# An antibody against a Treponema HMA domain

A tyrosine on a strand of the HMA domain-containing protein from Treponema meets all three VH loops of the starting antibody Fv. Nearby, VL touches a phenylalanine and several charged residues.

Target: MEQKIYVAGMTGSEDEQKTAAAVSAVAGVKRCVVNFEKAQVFVDYDENTADIEKTIRDAISSCGFDVLG

Starting design: VH: QVQLQQSGAELAKPGASVNLSCKASGYTFTDYAMHWVKQRPGQGLEWIGYILPRNDFISYNQQFKDKATLTADKSSSTAYMQLSRLTYEDSSVYYCARFNFDNYYGYEYEDVWGTGTTVTVSS VL: DVLMTQIPLSLPVSLGDQASISCRSSQNLSEDDGNTFLEWYLQKPGQSPKLLIYKVSNRASGVPDRFSGSGSGTDFTLKISRVEAEDLGVYYCFQDFGSEDTFGSGTKLEIK

Folding the sequences together gives this model.
């Protein structure tokens, strides 16, 4: 399942890499692309993994960035 | 119903600026990105950029970064685009649009387009 | 930047023909399972654009099943199994996965 998440607060490629690493580590995430210039995190994930959407959002927040949504 | 109501046609001289408006109704304005698209007469669509009304974040096409200024007024549910230092190349129809999958919650929605605003730059 | 090239630029057809429109991106839009936010729009004469296909192959609400999308990587195709008069206009592919969103160059579907 593919989702586009808007994320505020990222300001450079280091923030992208940190966020991408945190999201990619979530069980059930297949692919993640982060673009700070669009304030976006794209994720492809297994929709059958319990609470995966919340876990993804929590991983982004743990990096210090604000999930809009 | 969901609508994007765009301001009327603009006539301007080279070097001037114009402000275009796009009033949203029938949905929660601050939950969706608002896109702007240019179409020159007889030509294709060019993506200009989008604004996120909730926090005023803006993503621009680099070709338009020095031409267009996007803003939003949450209290009136209205998005704005200012075009500056107009040239004859800026004569076009300009659309505002809410694209599918551009809400903050990741759910699909029907796309909605304004009817376009024609800008004519002439001496 | 991702450049989206469409072929052909003009496609003259007779009503009832099958039509096929290609869109090529300058970069791979996905690695393994198709391209995510590759869309097709139709702009009928005198109208604003309207979404036809999202996520490569999904028809938008109200779009007839004679429209189908396919493709992956850099190559994408929109097919119309039987062209009707209401299908005439200009078709655009669109991507929003790259660093900037971009429309394709457009393909005009018109009567011979």
């Amino acid at each position: 399942m593919e989702q586009k998440i808007y994320v505020a607060g990222m300001t450079g490629s280091e923030d992208e890499q940190k966020t991408a690493a945190a999201v990619s580590a979530v069980a059930g995430v297949k692919r993640c692309v982060v673009n700070f210039e669009k304030a976006q995190v794209f994720v492809d994930y297994d929709e059958n993994t319990a609470d995966i959407e919340k876990t993804i959002r929590d991983a982004i927040s743990s990096c210090g960035f604000d999930v809009l949504g | 119903q969901v609508q994007l109501q765009q301001s009327g046609a603009e006539l301007a001289k080279p070097g001037a600026s114009v402000n275009l408006s796009c009033k949203a109704s029938g949905y929660t304005f601050t939950d969706y990105a608002m896109h702007w698209v240019k179409q020159r007469p007889g030509q294709g669509l060019e993506w200009i950029g989008y604004i996120l009304p909730r926090n005023d974040f803006i993503s621009y096409n680099q070709q338009f970064k020095d031409k267009a200024t996007l803003t939003a007024d949450k209290s009136s549910s209205t998005a704005y685009m200012q075009l500056s230092r107009l040239t004859y190349e800026d004569s076009s129809v300009y659309y505002c649009a809410r694209f599918n999958f551009d809400n903050y919650y990741g759910y699909e929605y029907e796309d909605v387009w304004g009817t376009g605003t024609t800008v004519t730059v002439s001496s | 930047d991702v450049l989206m090239t469409q072929i052909p630029l003009s496609l003259p057809v007779s009503l009832g023909d099958q039509a096929s429109i290609s869109c090529r991106s300058s970069q791979n839009l996905s690695e393994d399972d198709g391209n995510t936010f590759l869309e097709w729009y139709l702009q009928k004469p005198g109208q604003s654009p309207k979404l036809l296909i999202y996520k490569v192959s999904n028809r938008a609400s109200g779009v007839p099943d004679r429209f189908s999308g396919s493709g992956s990587g850099t190559d994408f195709t929109l097919k119309i199994s039987r062209v009707e008069a209401e299908d005439l206009g200009v078709y655009y592919c669109f991507q929003d996965f790259g660093s900037e969103d971009t429309f394709g160059s457009g393909t005009k579907l018109e009567i011979k």

Every structure and change in binding here comes from computation, not experiment. Numbering is sequential along each chain. Binder residues carry VH or VL, and unprefixed residues are the target's. Each variant is made from, and compared with, the best so far, called the working design.

## The K38 loop and the strands around F42

VH F57 rests against E37, K38 and A39, while VL D96 forms a salt bridge with K4 and a backbone hydrogen bond to K38. What follows from VH F57I with VL D96H?

The pair is predicted to weaken binding greatly. No reliable pose emerges, so lost aromatic packing and lost charge pairing are only possible causes.

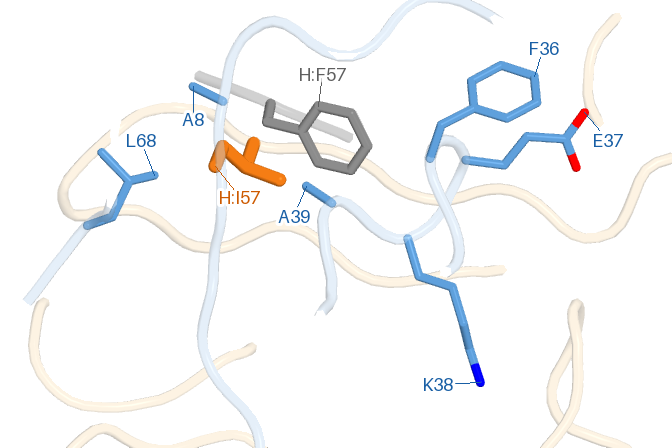
VH F57I near E37, K38 and A39, with the old side chain gray, the new one orange and target residues blue. Here and below, any dashes link polar atoms that lie close in one sampled model; only those that persist from model to model count as bonds in the text.

VL S30 has no lasting target contact. How does VL S30I fare?

It comes out behind in the prediction. The isoleucine only grazes R31, and VH D102 gains contact with Q3. Perhaps the hydrophobic side chain remains too exposed.

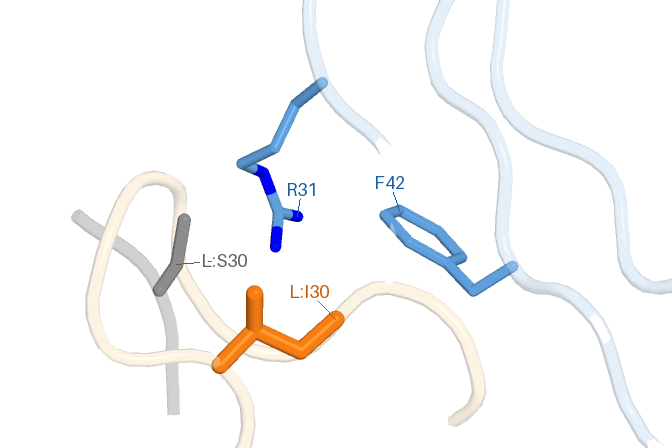
VL S30I beside R31 and F42.

VL N35 likewise lacks a steady partner. What about VL N35F?

This variant is expected to be a stronger binder and becomes the working design. The ring lies against E2, R31, V33, F42, V43 and D44. Covering this patch probably outweighs the contacts lost by VL T36 and VL D96.

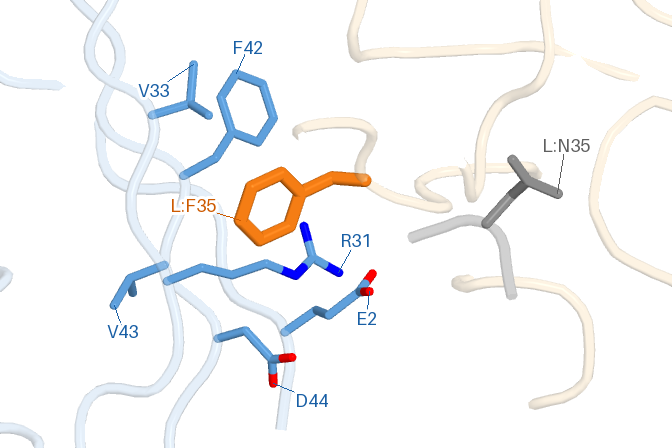
VL N35F among E2, R31, V33, F42, V43 and D44, with the old binder overlaid on the new pose.

## Around the target's first strand

VH D102 brushes Q3 and K4, and VH Y107 makes no steady contact. What do VH D102E and VH Y107K do together?

They are computed to be favorable, and both are kept. The glutamate lightly touches M1, E2, Q3 and R57, the lysine finds no stable partner, and VH Y32 meets G69. These contacts do not clearly explain the gain.

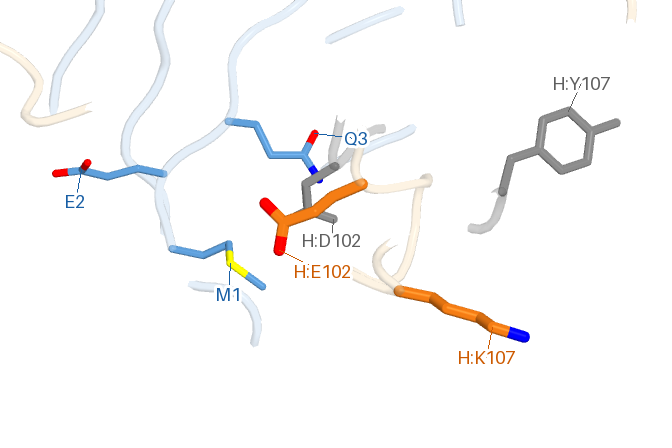
VH D102E and VH Y107K, shown with M1, E2 and Q3.

VL F35 covers the patch around F42. What happens on reversing it with VL F35N?

Binding is predicted to weaken sharply. The asparagine holds no steady contact, and VL F97 also loses F42, supporting the idea that the ring anchors this region.

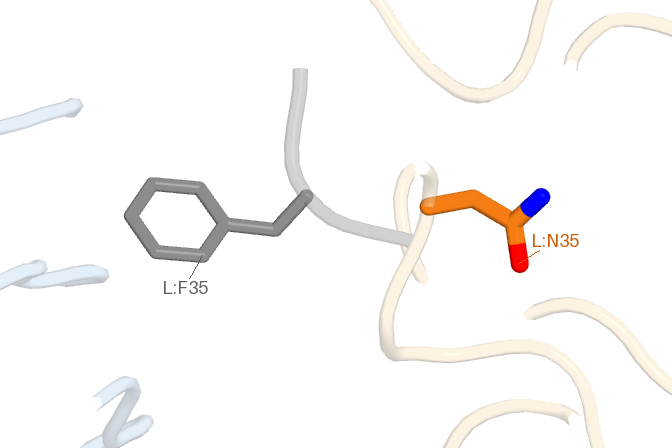
VL F35N, with the old binder overlaid on the new pose and no target residue near enough to draw.

VL F37 lies against E2, Q3, K4 and F42, while VL S99 skims K38. How do VL F37Y and VL S99D compare?

The variant is less likely to bind, by the model. The tyrosine keeps the packing and adds hydrogen bonds to the target backbone, but the aspartate approaches E37. Charge repulsion or the cost of burying a hydroxyl could be responsible.

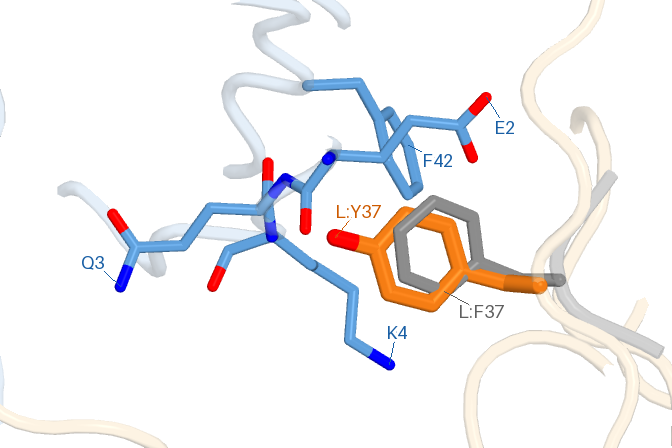
VL F37Y against E2, Q3, K4 and F42.

VH N103 makes a backbone hydrogen bond to Q3, and VL D32 has no regular partner. What comes of VH N103S with VL D32S?

The combination is computed to be unfavorable. VL S32 gains a backbone hydrogen bond to R31, but VH S103 disengages, VH Y32 leaves G69 and VH H35 loses its bond to Y6. The VH losses may outweigh the gain.

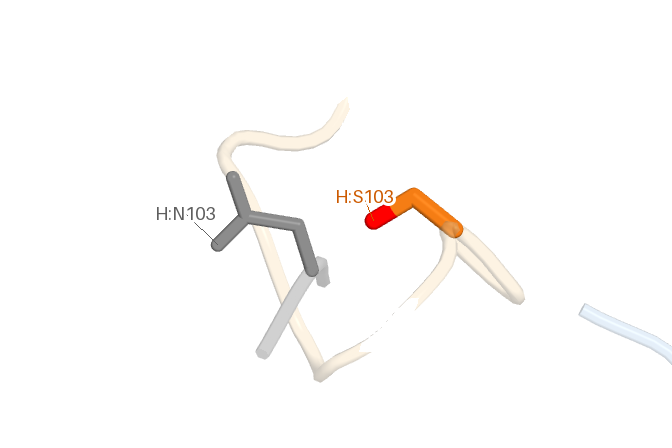
VH N103S, with the old binder overlaid on the new pose and no target residue within drawing range.

## Y6, the target's C-terminus and the flanking VL loops

VH A33 sits against Y6. What is the effect of VH A33Y?

The variant is expected to be a much weaker binder. It has no dependable pose, and a plausible reading is that tyrosine is too large for this space.

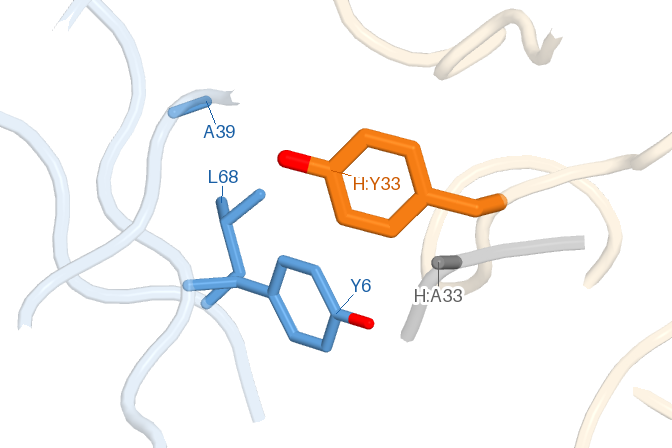
VH A33Y near Y6, A39 and L68.

VH D31 and G69 share a hydrogen bond between their backbones, while VL D32 is unengaged. Where do VH D31P and VL D32A lead?

They come out far behind in the prediction. The proline merely brushes L68 and G69, and the alanine finds no partner. Proline's rigidity and missing amide hydrogen may break the bond, though losing the VL aspartate could also matter.

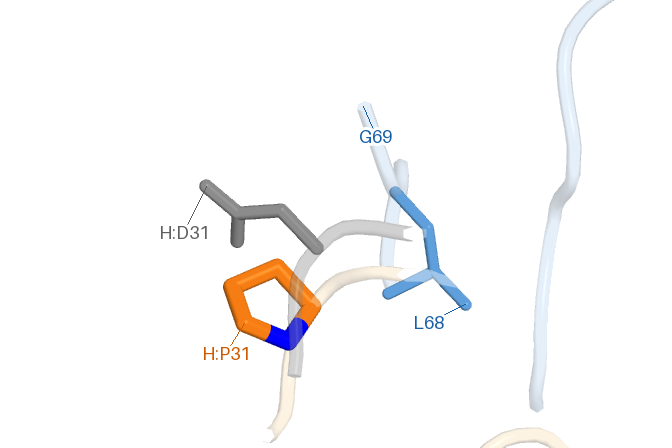
VH D31P beside L68 and G69.

VL F35 spans the F42 patch, and VL D96 pairs with K4. What results from VL F35L with VL D96G?

The pair is computed to be strongly unfavorable. Leucine retains only E2, F42 and D44, while glycine offers K4 a backbone hydrogen bond in place of the salt bridge. Either loss could contribute.

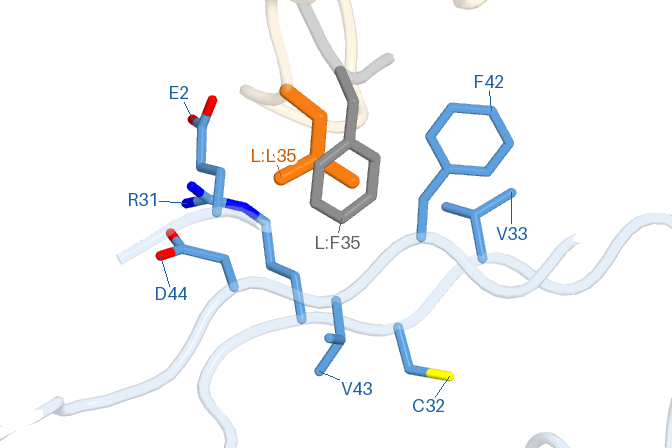
VL F35L among E2, R31, V33, F42 and D44.

VH A33 touches Y6, and VH N103 bonds to Q3. How does VH A33P fare alongside VH N103S?

Together they are predicted to strengthen binding, and both join the working design. Proline stays against Y6, serine meets G69, and VH F101 now touches both target residues. The loops may settle more snugly, although neither substitution is tested alone.

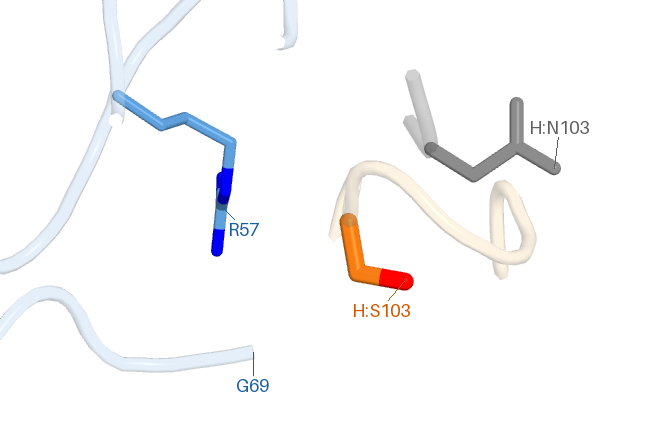
VH N103S near R57 and G69.

VL S99 lightly touches K38. What does VL S99D do by itself?

Predicted binding is essentially unchanged, so the serine stays. Aspartate also just skims K38. This suggests that VL F37Y caused the earlier pair's setback, though the surrounding design has since changed.

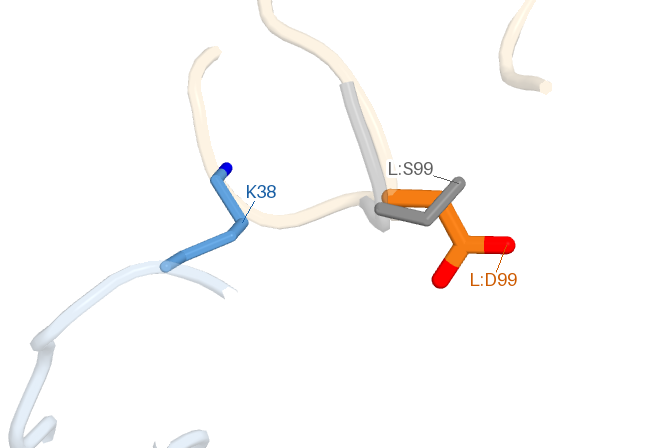
VL S99D beside K38.

VH Y50 leans on Y6 and hydrogen-bonds to the K38 backbone, while VL F35 covers the F42 patch. What follows from VH Y50M with VL F35T?

The variant is far less likely to bind, by the model. Methionine contacts K38 but leaves Y6, and threonine scarcely reaches R31 and F42. Given the reversal to asparagine, losing the VL ring could explain much of this.

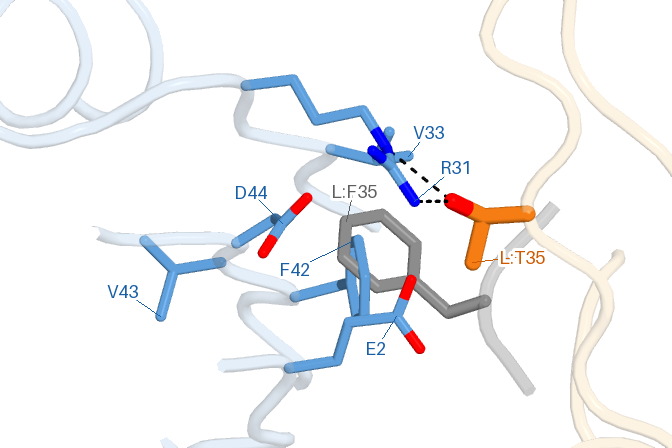
VL F35T facing E2, R31, V33, F42 and D44.

VH G106 has no steady contact, and VL D33 rests on V33. What about VH G106K with VL D33G?

The pair comes out ahead in the prediction and is carried forward. Lysine reaches G69, while glycine grazes R31 and V33. Hydrogen bonds appear from VH Y50 to Q40 and from VH S103 to the G69 backbone. Positive charge may suit the end of the target chain, but the glycine's flexibility could also help.

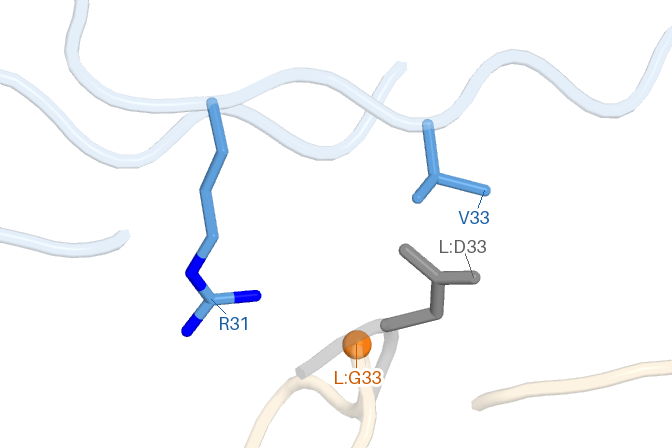
VL D33G beside R31 and V33.

## Packing against F42, Y6 and L68

VL F37 and VL F97 both touch F42, the former also lining E2, Q3 and K4. How do VL F37L and VL F97I fare?

They are predicted to weaken binding. Leucine keeps only K4 and F42, and isoleucine hardly reaches K38 and F42. Branched side chains probably cover this surface less well than rings.

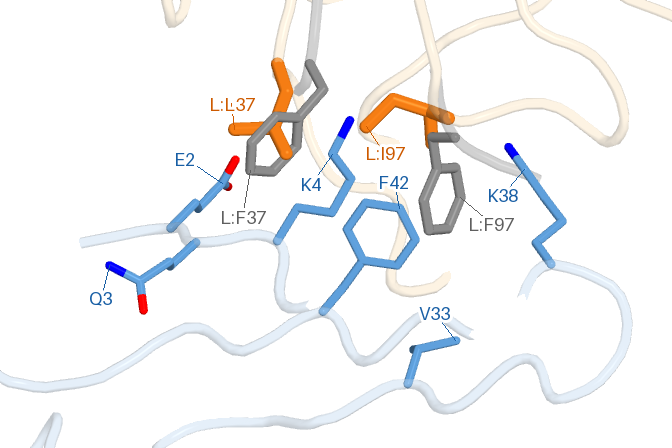
VL F37L and VL F97I with E2, Q3, K4, K38 and F42.

VH P33 contacts Y6, and VL F97 contacts F42. What happens with VH P33S and VL F97Y?

This variant is expected to be a weaker binder. Both contacts persist, but hydrogen bonds to Q40, G69 and E2 disappear elsewhere, perhaps through a small shift in the loops.

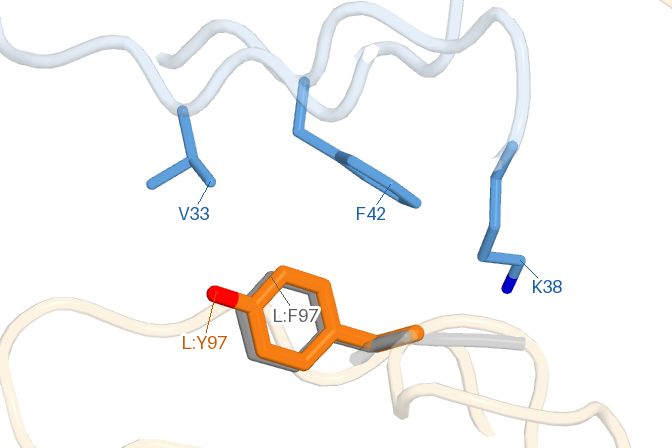
VL F97Y near V33, K38 and F42.

VH L52 lies against L68, and VH Y105 against R57 and G69. What do VH L52E and VH Y105G bring?

They are computed to be highly unfavorable. Glutamate still meets L68, while glycine loses the tyrosine's contacts. Placing charge against a hydrophobic residue and removing a ring are both plausible costs.

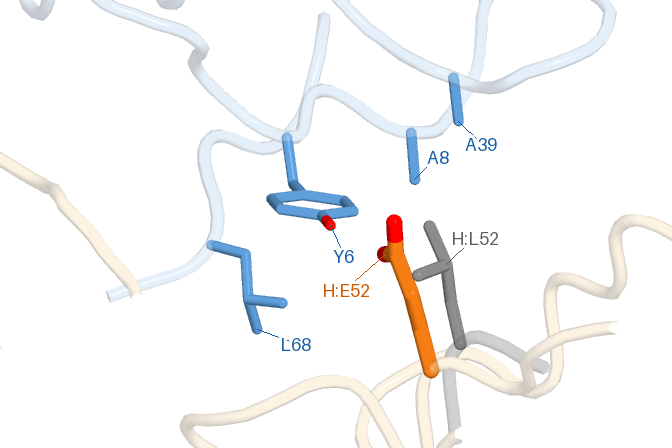
VH L52E among Y6, A8, A39 and L68.

VH Y50 touches Y6 and bonds to Q40 and the K38 backbone, while VL G98 bonds to K38 through its own backbone. How do VH Y50I and VL G98F compare?

They come out about level in the prediction and are not kept. Isoleucine preserves contact with Y6, and phenylalanine brushes K38. The lost hydrogen bonds may matter little, or new contacts with G69, L68 and V33 may compensate.

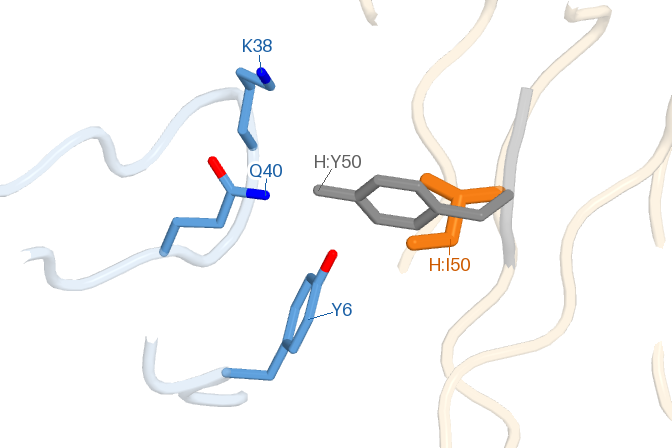
VH Y50I beside Y6, K38 and Q40.

## The whole interface

The best design carries VH A33P, VH D102E, VH N103S, VH G106K, VH Y107K, VL D33G and VL N35F. It is expected to be a much stronger binder than the starting antibody.

Final design: VH: QVQLQQSGAELAKPGASVNLSCKASGYTFTDYPMHWVKQRPGQGLEWIGYILPRNDFISYNQQFKDKATLTADKSSSTAYMQLSRLTYEDSSVYYCARFNFESYYKKEYEDVWGTGTTVTVSS VL: DVLMTQIPLSLPVSLGDQASISCRSSQNLSEDGGFTFLEWYLQKPGQSPKLLIYKVSNRASGVPDRFSGSGSGTDFTLKISRVEAEDLGVYYCFQDFGSEDTFGSGTKLEIK

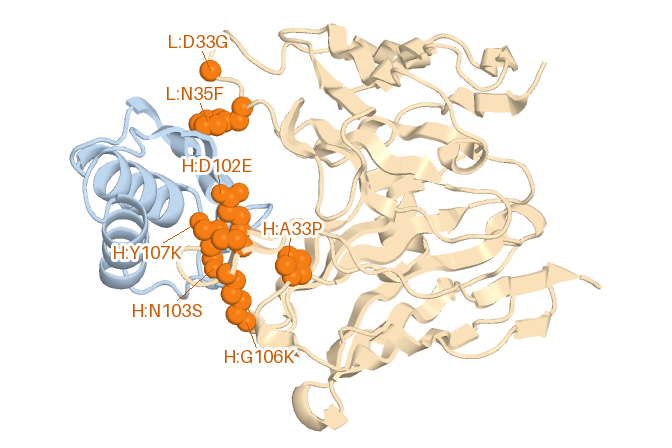
The final complex, with the target pale blue, the binder pale orange and side chains that differ from the start as orange spheres.

The predictions most clearly favor phenylalanine at VL 35, covering the patch around V33 and F42. At VH 33 they favor a compact side chain against Y6, such as proline or alanine.

Paired substitutions give less direct support for phenylalanines at VL 37 and VL 97, an aspartate at VL 96 facing K4, a hydrophobic VH 52 against L68, and rings at VH 57 and VH 105. The favored third VH loop gathers around G69, and in the final model VH K107 forms a salt bridge with E53. VH 50, VL 98 and VL 99 appear to allow some variation.

The predictions argue against a bulky ring at VH 33, a smaller side chain at VL 35 and isoleucine at VL 30. More tentatively, they discourage proline at VH 31, tyrosine at VL 37 and removing the aspartate at VL 32.